A ranked series of minibinder variants against a Pseudoalteromonas phosphatase domain protein

The target was the tyrosine specific protein phosphatases domain-containing protein of Pseudoalteromonas luteoviolacea.

Target sequence: MTLHNLKESDLPFCFFQVINEKLIVGGQPTEQDLMVLKSHGVMRVVNCIPDYEQKWNEQAIVSQLGMEYLSIGFDRISGITIANAKTLIATLKTCSDQPTFLHCLTGNRIGILIAVYHYFLLRKPEKDAMSEGVFWGMRDKAAFMNIVEESIQ

Starting minibinder sequence: MSKEVSVSNEKYSLSAKLDGNKISLSMKEKSGFSFSIDFDVTAEEAEEDKELLSLGFAAQAKGNGADEDIVAKIEKDLFDILAEALKNA

Computed backbone of the complex, before any changes:
């Protein structure tokens, strides 16, 4: 089973983007969204919402559906750092064995961290890092640009 | 080829095990908390990524209940034992 069979109508309540055959990123799922993800072959959920932001027991639902649950919270504002961008990529490398759904609240936080990783750690041109961030779910391009501009000063 | 390297102290123990194209990283705190992850990676991939694998393990252990006071030491110690395990892989 591949994750590429997912359509927008399958997950109408949250943003999602299929990154590759084993990785989907997005915003916070509902229980129904989790059931759809499981039916499409997802075996692991990585929740990037810090515990203090979490409003439901996602771990219990993910476990009941027979998926592995992993938690690594990034604060919405203070969590946008080069160190956490590295940590996000490091986490994804620990998730290479099974189809995985990675999410934050809206997808934006993950997208910004991806752009930060590509720009600062992979040394990609700003436009390429921006484009990658957008592909992963970044909506707040200004937040990323501010980080870049501050690093040049 | 199979190799396992471990380290222990008064607060925790760590293990890195390489077995073919599988790497197992694990920890156990004196309190009883434990956490482990298995990776499907080759020794060559793990050698390239050992810093990131150590960081990813420590970050996930912290997020899933590991004692925050030891997380940085766990990351460093895990990097060291993983590097040792890979030396002759």
């Amino acid at each position: 089973m591949t994750l590429h069979n997912l359509k927008e109508s399958d997950l109408p309540f949250c943003f999602f983007q299929v990154i590759n055959e084993k990785l989907i990123v997005g915003g916070q799922p509902t229980e129904q969204d989790l059931m759809v993800l499981k039916s499409h072959g997802v075996m692991r959920v990585v929740n990037c919402i810090p515990d203090y932001e979490q409003k439901w027991n996602e771990q219990a639902i993910v476990s009941q559906l027979g998926m592995e649950y992993l938690s690594i919270g990034f604060d919405r504002i203070s969590g946008i750092t080069i160190a956490n961008a590295k940590t996000l990529i490091a986490t994804l490398k620990t998730c290479s064995d099974q189809p995985t759904f990675l999410h934050c609240l809206t997808g934006n936080r993950i997208g910004i961290l991806i752009a930060v990783y590509h720009y600062f750690l992979l040394r990609k041109p700003e436009k390429d890092a921006m484009s990658e961030g957008v592909f992963w779910g970044m909506r707040d391009k200004a937040a990323f640009m501010n980080i870049v501009e501050e690093s040049i000063q | 080829m199979s190799k396992e390297v471990s380290v222990s102290n008064e607060k925790y123990s760590l293990s890195a095990k390489l077995d073919g194209n599988k790497i197992s990283l694990s920890m156990k705190e004196k309190s009883g908390f434990s956490f482990s992850i298995d990776f499907d990676v080759t020794a060559e991939e793990a050698e390239e990524d050992k810093e990131l694998l150590s960081l990813g393990f420590a970050a996930q252990a912290k997020g899933n209940g590991a004692d925050e006071d030891i997380v940085a030491k766990i990351e460093k110690d895990l990097f060291d034992i993983l590097a040792e395990a890979l030396k002759n892989a």

Nothing was measured in a laboratory, and every structure and effect was a computed prediction.

D49F, applied to the starting binder, was predicted to yield a looser binder. Asp49, on the binder's first helix, had lain against target Lys93 and formed a salt bridge with it. The mutant could not be placed reliably on the target, but a phenyl ring carries no charge to pair with lysine, so loss of the bridge was a likely cause.

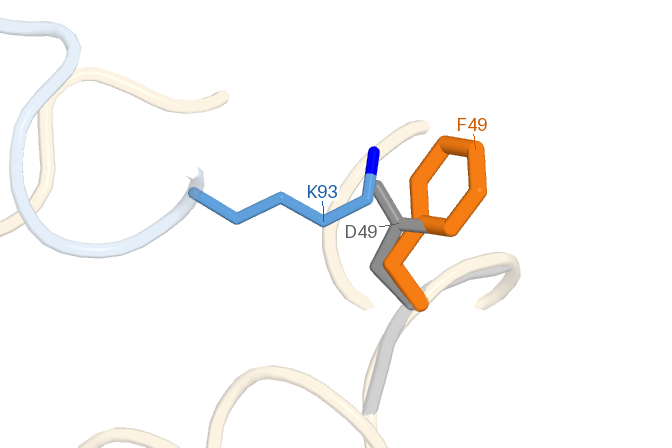
D49F laid onto the earlier design's pose, with the old side chain in gray, the new one in orange and target Lys93 in blue. The close-ups each come from a single predicted structure, whose polar contacts are dashed; the description keeps to bonds found in a majority of the models.

D49Q weakened predicted affinity for the target. Glutamine is polar and can form hydrogen bonds, yet this mutant also lacked a dependable pose. Polarity alone appeared to be no substitute for a negative charge opposite target Lys93, and the starting design remained the running best.

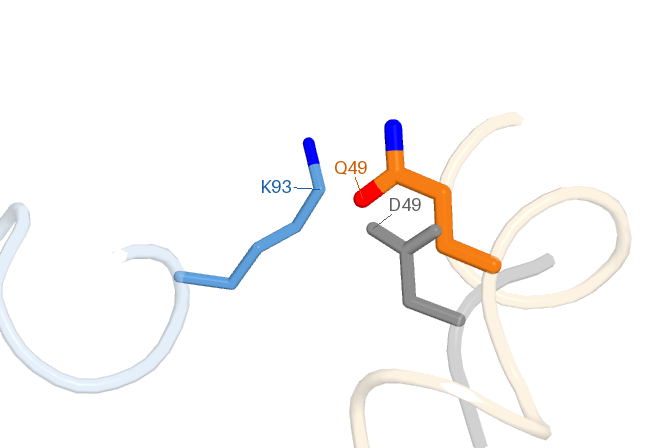
D49Q beside target Lys93.

F39M with N64T was a predicted gain for binding. On the binder's fourth strand, the flexible Met39 rested against target Thr94, as Phe39 had. On the first helix, Asn64 had grazed target Tyr69, Leu70 and Ser71, whereas Thr64 brushed only Leu70. These small differences did not explain the gain or show which edit supplied it. Both were carried forward in the new running best.

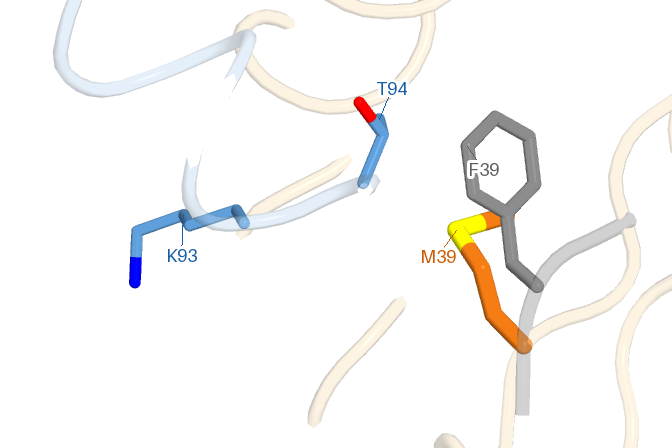
F39M with target Lys93 and Thr94.

G56M yielded a far looser binder in the prediction. Gly56 of the first helix had sat in light contact with target Ala90, Thr91 and Thr94, and no trustworthy pose emerged with methionine there. Having no side chain, glycine probably allowed the binder and target helices to approach more closely than a larger residue could.

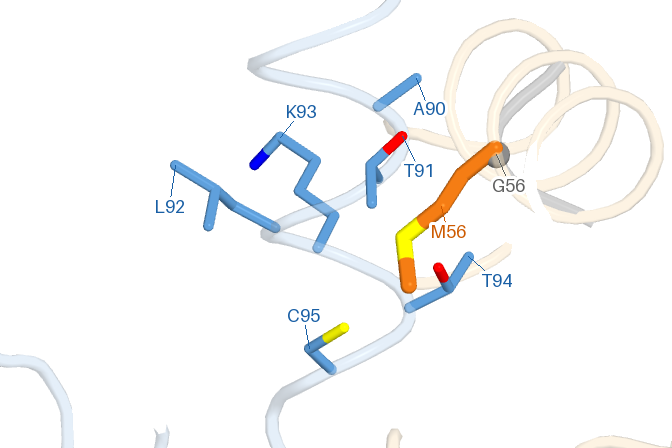
G56M laid onto the earlier design's pose, with target residues Ala90 through Cys95.

A59I greatly improved predicted affinity. In the running best, Ala59 of the first helix had only skimmed target Thr87 and Thr91, whereas Ile59 packed against Thr87. The larger, branched hydrophobic side chain plausibly filled space that a methyl group had left open. The edit joined F39M and N64T in the running best.

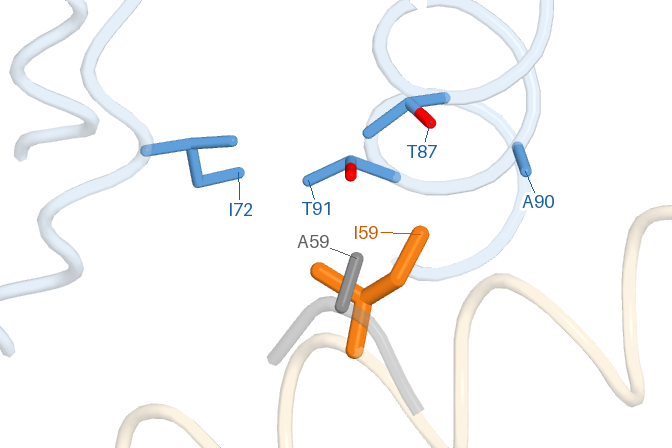
A59I among target Ile72, Thr87, Ala90 and Thr91.

D38S was roughly neutral for predicted binding and was not kept. Aspartate and serine at this fourth-strand position each made only glancing contact with target Asp97, suggesting that neither contributed much to the interface.

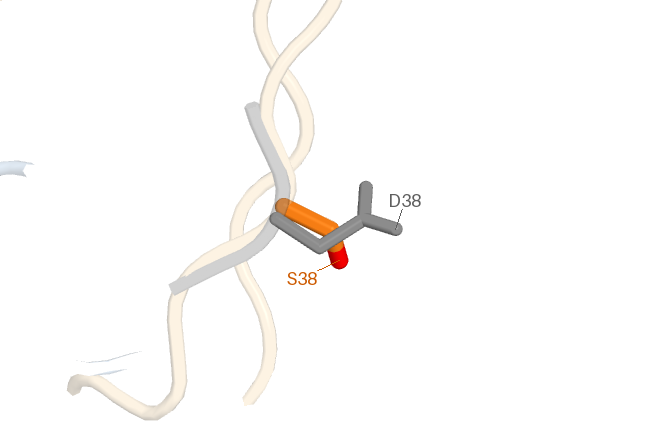
D38S, with no target residue near enough to be drawn.

L52S was computed to yield a much looser binder. Leu52 of the first helix had nestled against target Lys86, Ala90 and Lys93. Ser52 retained Ala90 and Lys93 but lost Lys86, as did binder Leu55 nearby. The methylene groups of lysine offer a nonpolar surface, which a small polar serine probably covered poorly.

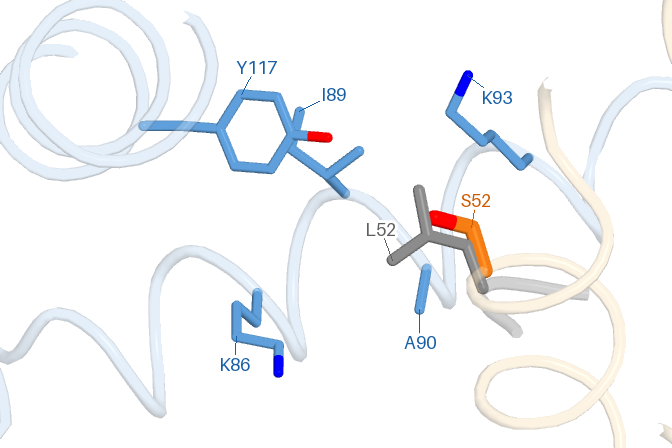
L52S with target Lys86, Ile89, Ala90, Lys93 and Tyr117.

D40S with D49Y sharply weakened predicted affinity. Asp40 of the fourth strand had formed a salt bridge with target Lys22 and a backbone hydrogen bond to target Ser96, but Ser40 held no lasting contact. Binder Tyr49 still leaned on target Lys93, without the salt bridge made by aspartate. Lost charge pairing was a reasonable explanation, although the cost could not be divided between the edits.

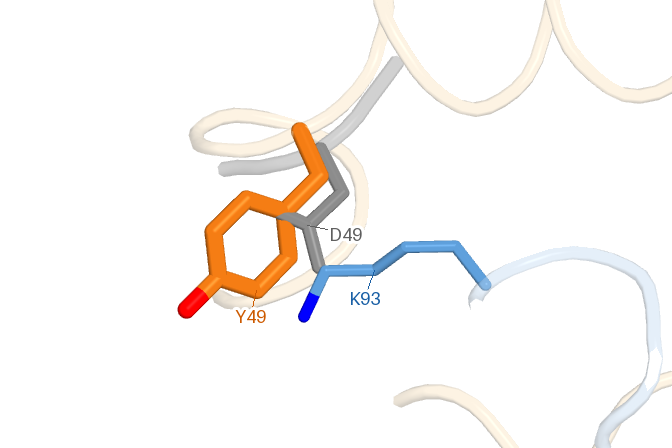
D49Y beside target Lys93.

L52F was a loss for modelled binding. Phe52 preserved leucine's contacts with target Lys86, Ala90 and Lys93 and also reached Ile89 and Tyr117, so the contacts alone did not account for the decline. Taken with L52S, the result suggested a site that suited the size and shape of leucine better than either a small polar group or a rigid ring.

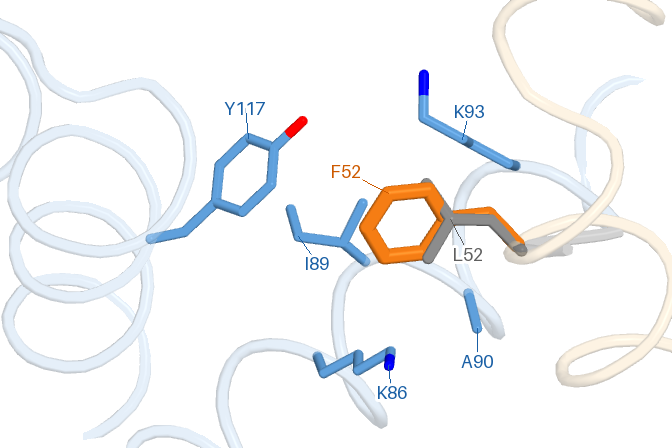
L52F with target Lys86, Ile89, Ala90, Lys93 and Tyr117.

D49K, applied to the running best, gave a binder predicted to be far looser. No reliable pose was obtained, but the edit put a positive charge where aspartate had paired with target Lys93. Repulsion may therefore have compounded the loss of the salt bridge, consistent with the other replacements of Asp49.

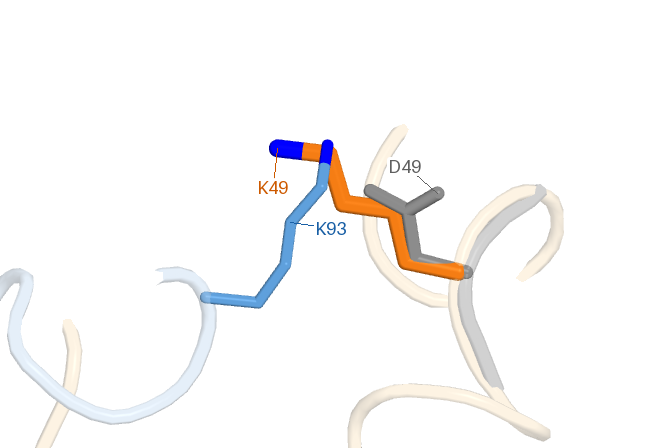
D49K laid onto the earlier design's pose, beside target Lys93.

I59A with G63R greatly reduced expected affinity. Binder Ile59 had packed against target Thr87, while Gly63, a helical turn further along, had made no persistent contact. The mutant's placement was uncertain. Undoing the favorable A59I edit probably contributed, but the effect of the long, charged arginine could not be judged separately.

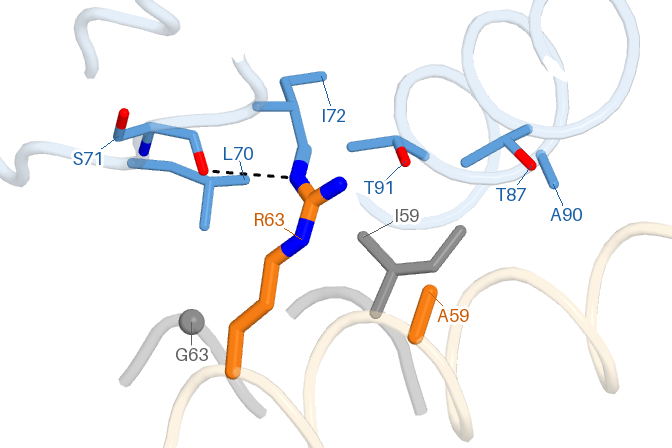
G63R and I59A with target Leu70, Ser71, Ile72, Thr87, Ala90 and Thr91.

M39I with L52F was a predicted loss for binding. Binder Ile39 lay against target Thr94 as methionine had, and Phe52 added target Ile89 to the contacts made by leucine. Because L52F alone had also been unfavorable, it could have accounted for the result, leaving little evidence for or against isoleucine at position 39.

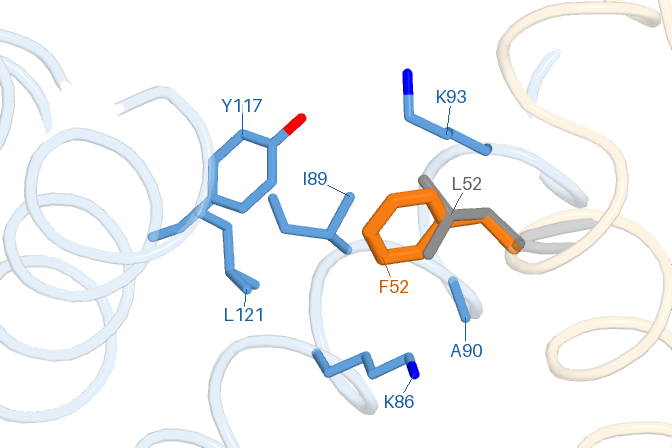
L52F with target Lys86, Ile89, Ala90, Lys93, Tyr117 and Leu121.

L53F with F57L yielded a much looser binder as modelled. On the first helix, position 53 still rested on target Lys93, and position 57 still only brushed target Thr94. Elsewhere, binder Ile37 gained packing against target Asp97, and binder Gly56 gained a backbone hydrogen bond to Thr94. The contacts did not explain so large a decline, and neither edit was tested alone.

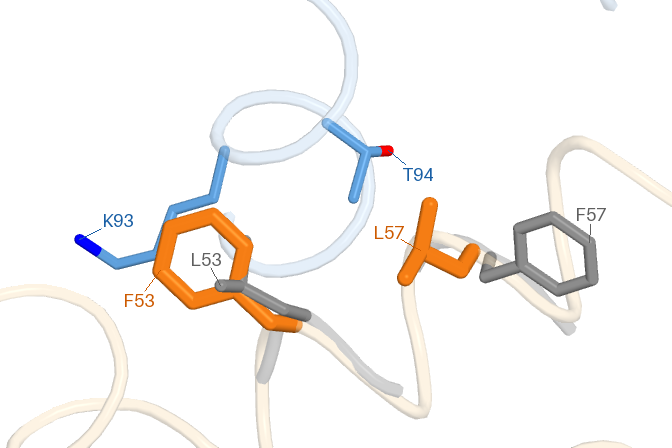
L53F and F57L with target Lys93 and Thr94.

G56T severely weakened computed affinity. Glycine had lightly touched target Ala90, Thr91 and Thr94, whereas the threonine mutant could not be positioned with confidence. Since a short polar side chain and the long nonpolar methionine both fared badly, lack of room seemed the likeliest shared cause.

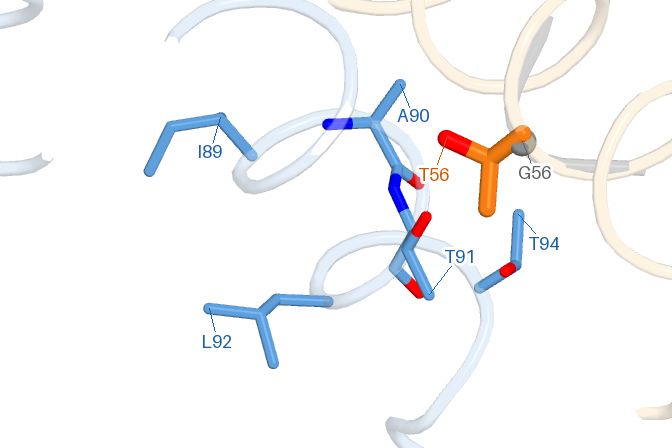
G56T laid onto the earlier design's pose, with target Ile89, Ala90, Thr91, Leu92 and Thr94.

T64N was a gain for predicted binding and was kept, restoring the starting residue. Neither threonine nor asparagine at this helical position engaged the target consistently in this comparison, so the contacts offered no explanation. The result hinted that F39M had driven the earlier joint gain, although Ile59 had been absent then.

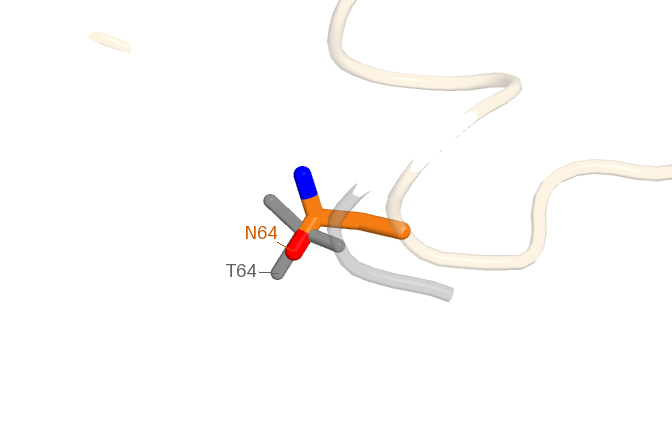
T64N, with no target residue near enough to be drawn.

This mutant was the best design overall. It differed from the start only by F39M and A59I, was predicted to bind far better, and had a confidently modelled interface.

Final sequence: MSKEVSVSNEKYSLSAKLDGNKISLSMKEKSGFSFSIDMDVTAEEAEEDKELLSLGFAIQAKGNGADEDIVAKIEKDLFDILAEALKNA

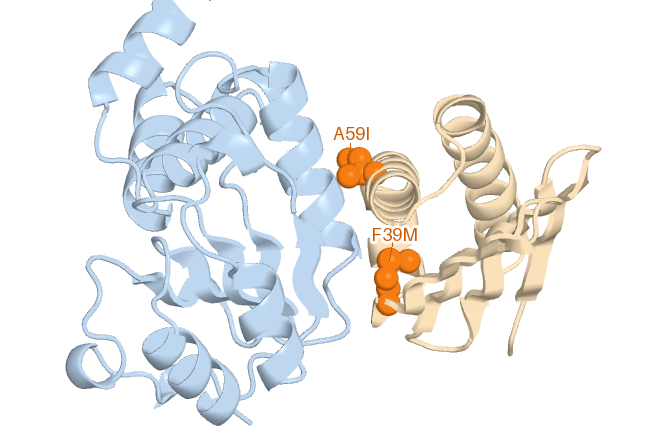
The whole final complex, with the target in pale blue, the binder in pale orange and the side chains that differ from the start as orange spheres.

Overall, the predictions favored a binder helix laid closely along the target helix from Lys86 to Thr94, with aliphatic side chains of suitable size. On the binder, this meant leucine at 52 against target Lys86, Ala90 and Lys93, glycine at 56 where room appeared scarce, and isoleucine at 59 against target Thr87. Aspartate at 49, paired with target Lys93, outranked every replacement tried.

The favored design also placed binder Ile37 and Met39 against target Thr94, binder Leu53 against target Lys93, and binder Leu55 against target Lys86 and Ala90. Binder Asp40 and Glu51 formed salt bridges with target Lys22 and Lys86, respectively, and binder Gln60 lay on target Leu70 while hydrogen bonding to Thr94. The individual worth of these supporting contacts was not isolated. The predictions disfavored removing or reversing the charge at 49, adding a side chain at 56, and placing serine or phenylalanine at 52 or alanine at 59, as well as the paired exchange at 53 and 57. Additional contacts did not by themselves ensure tighter predicted binding.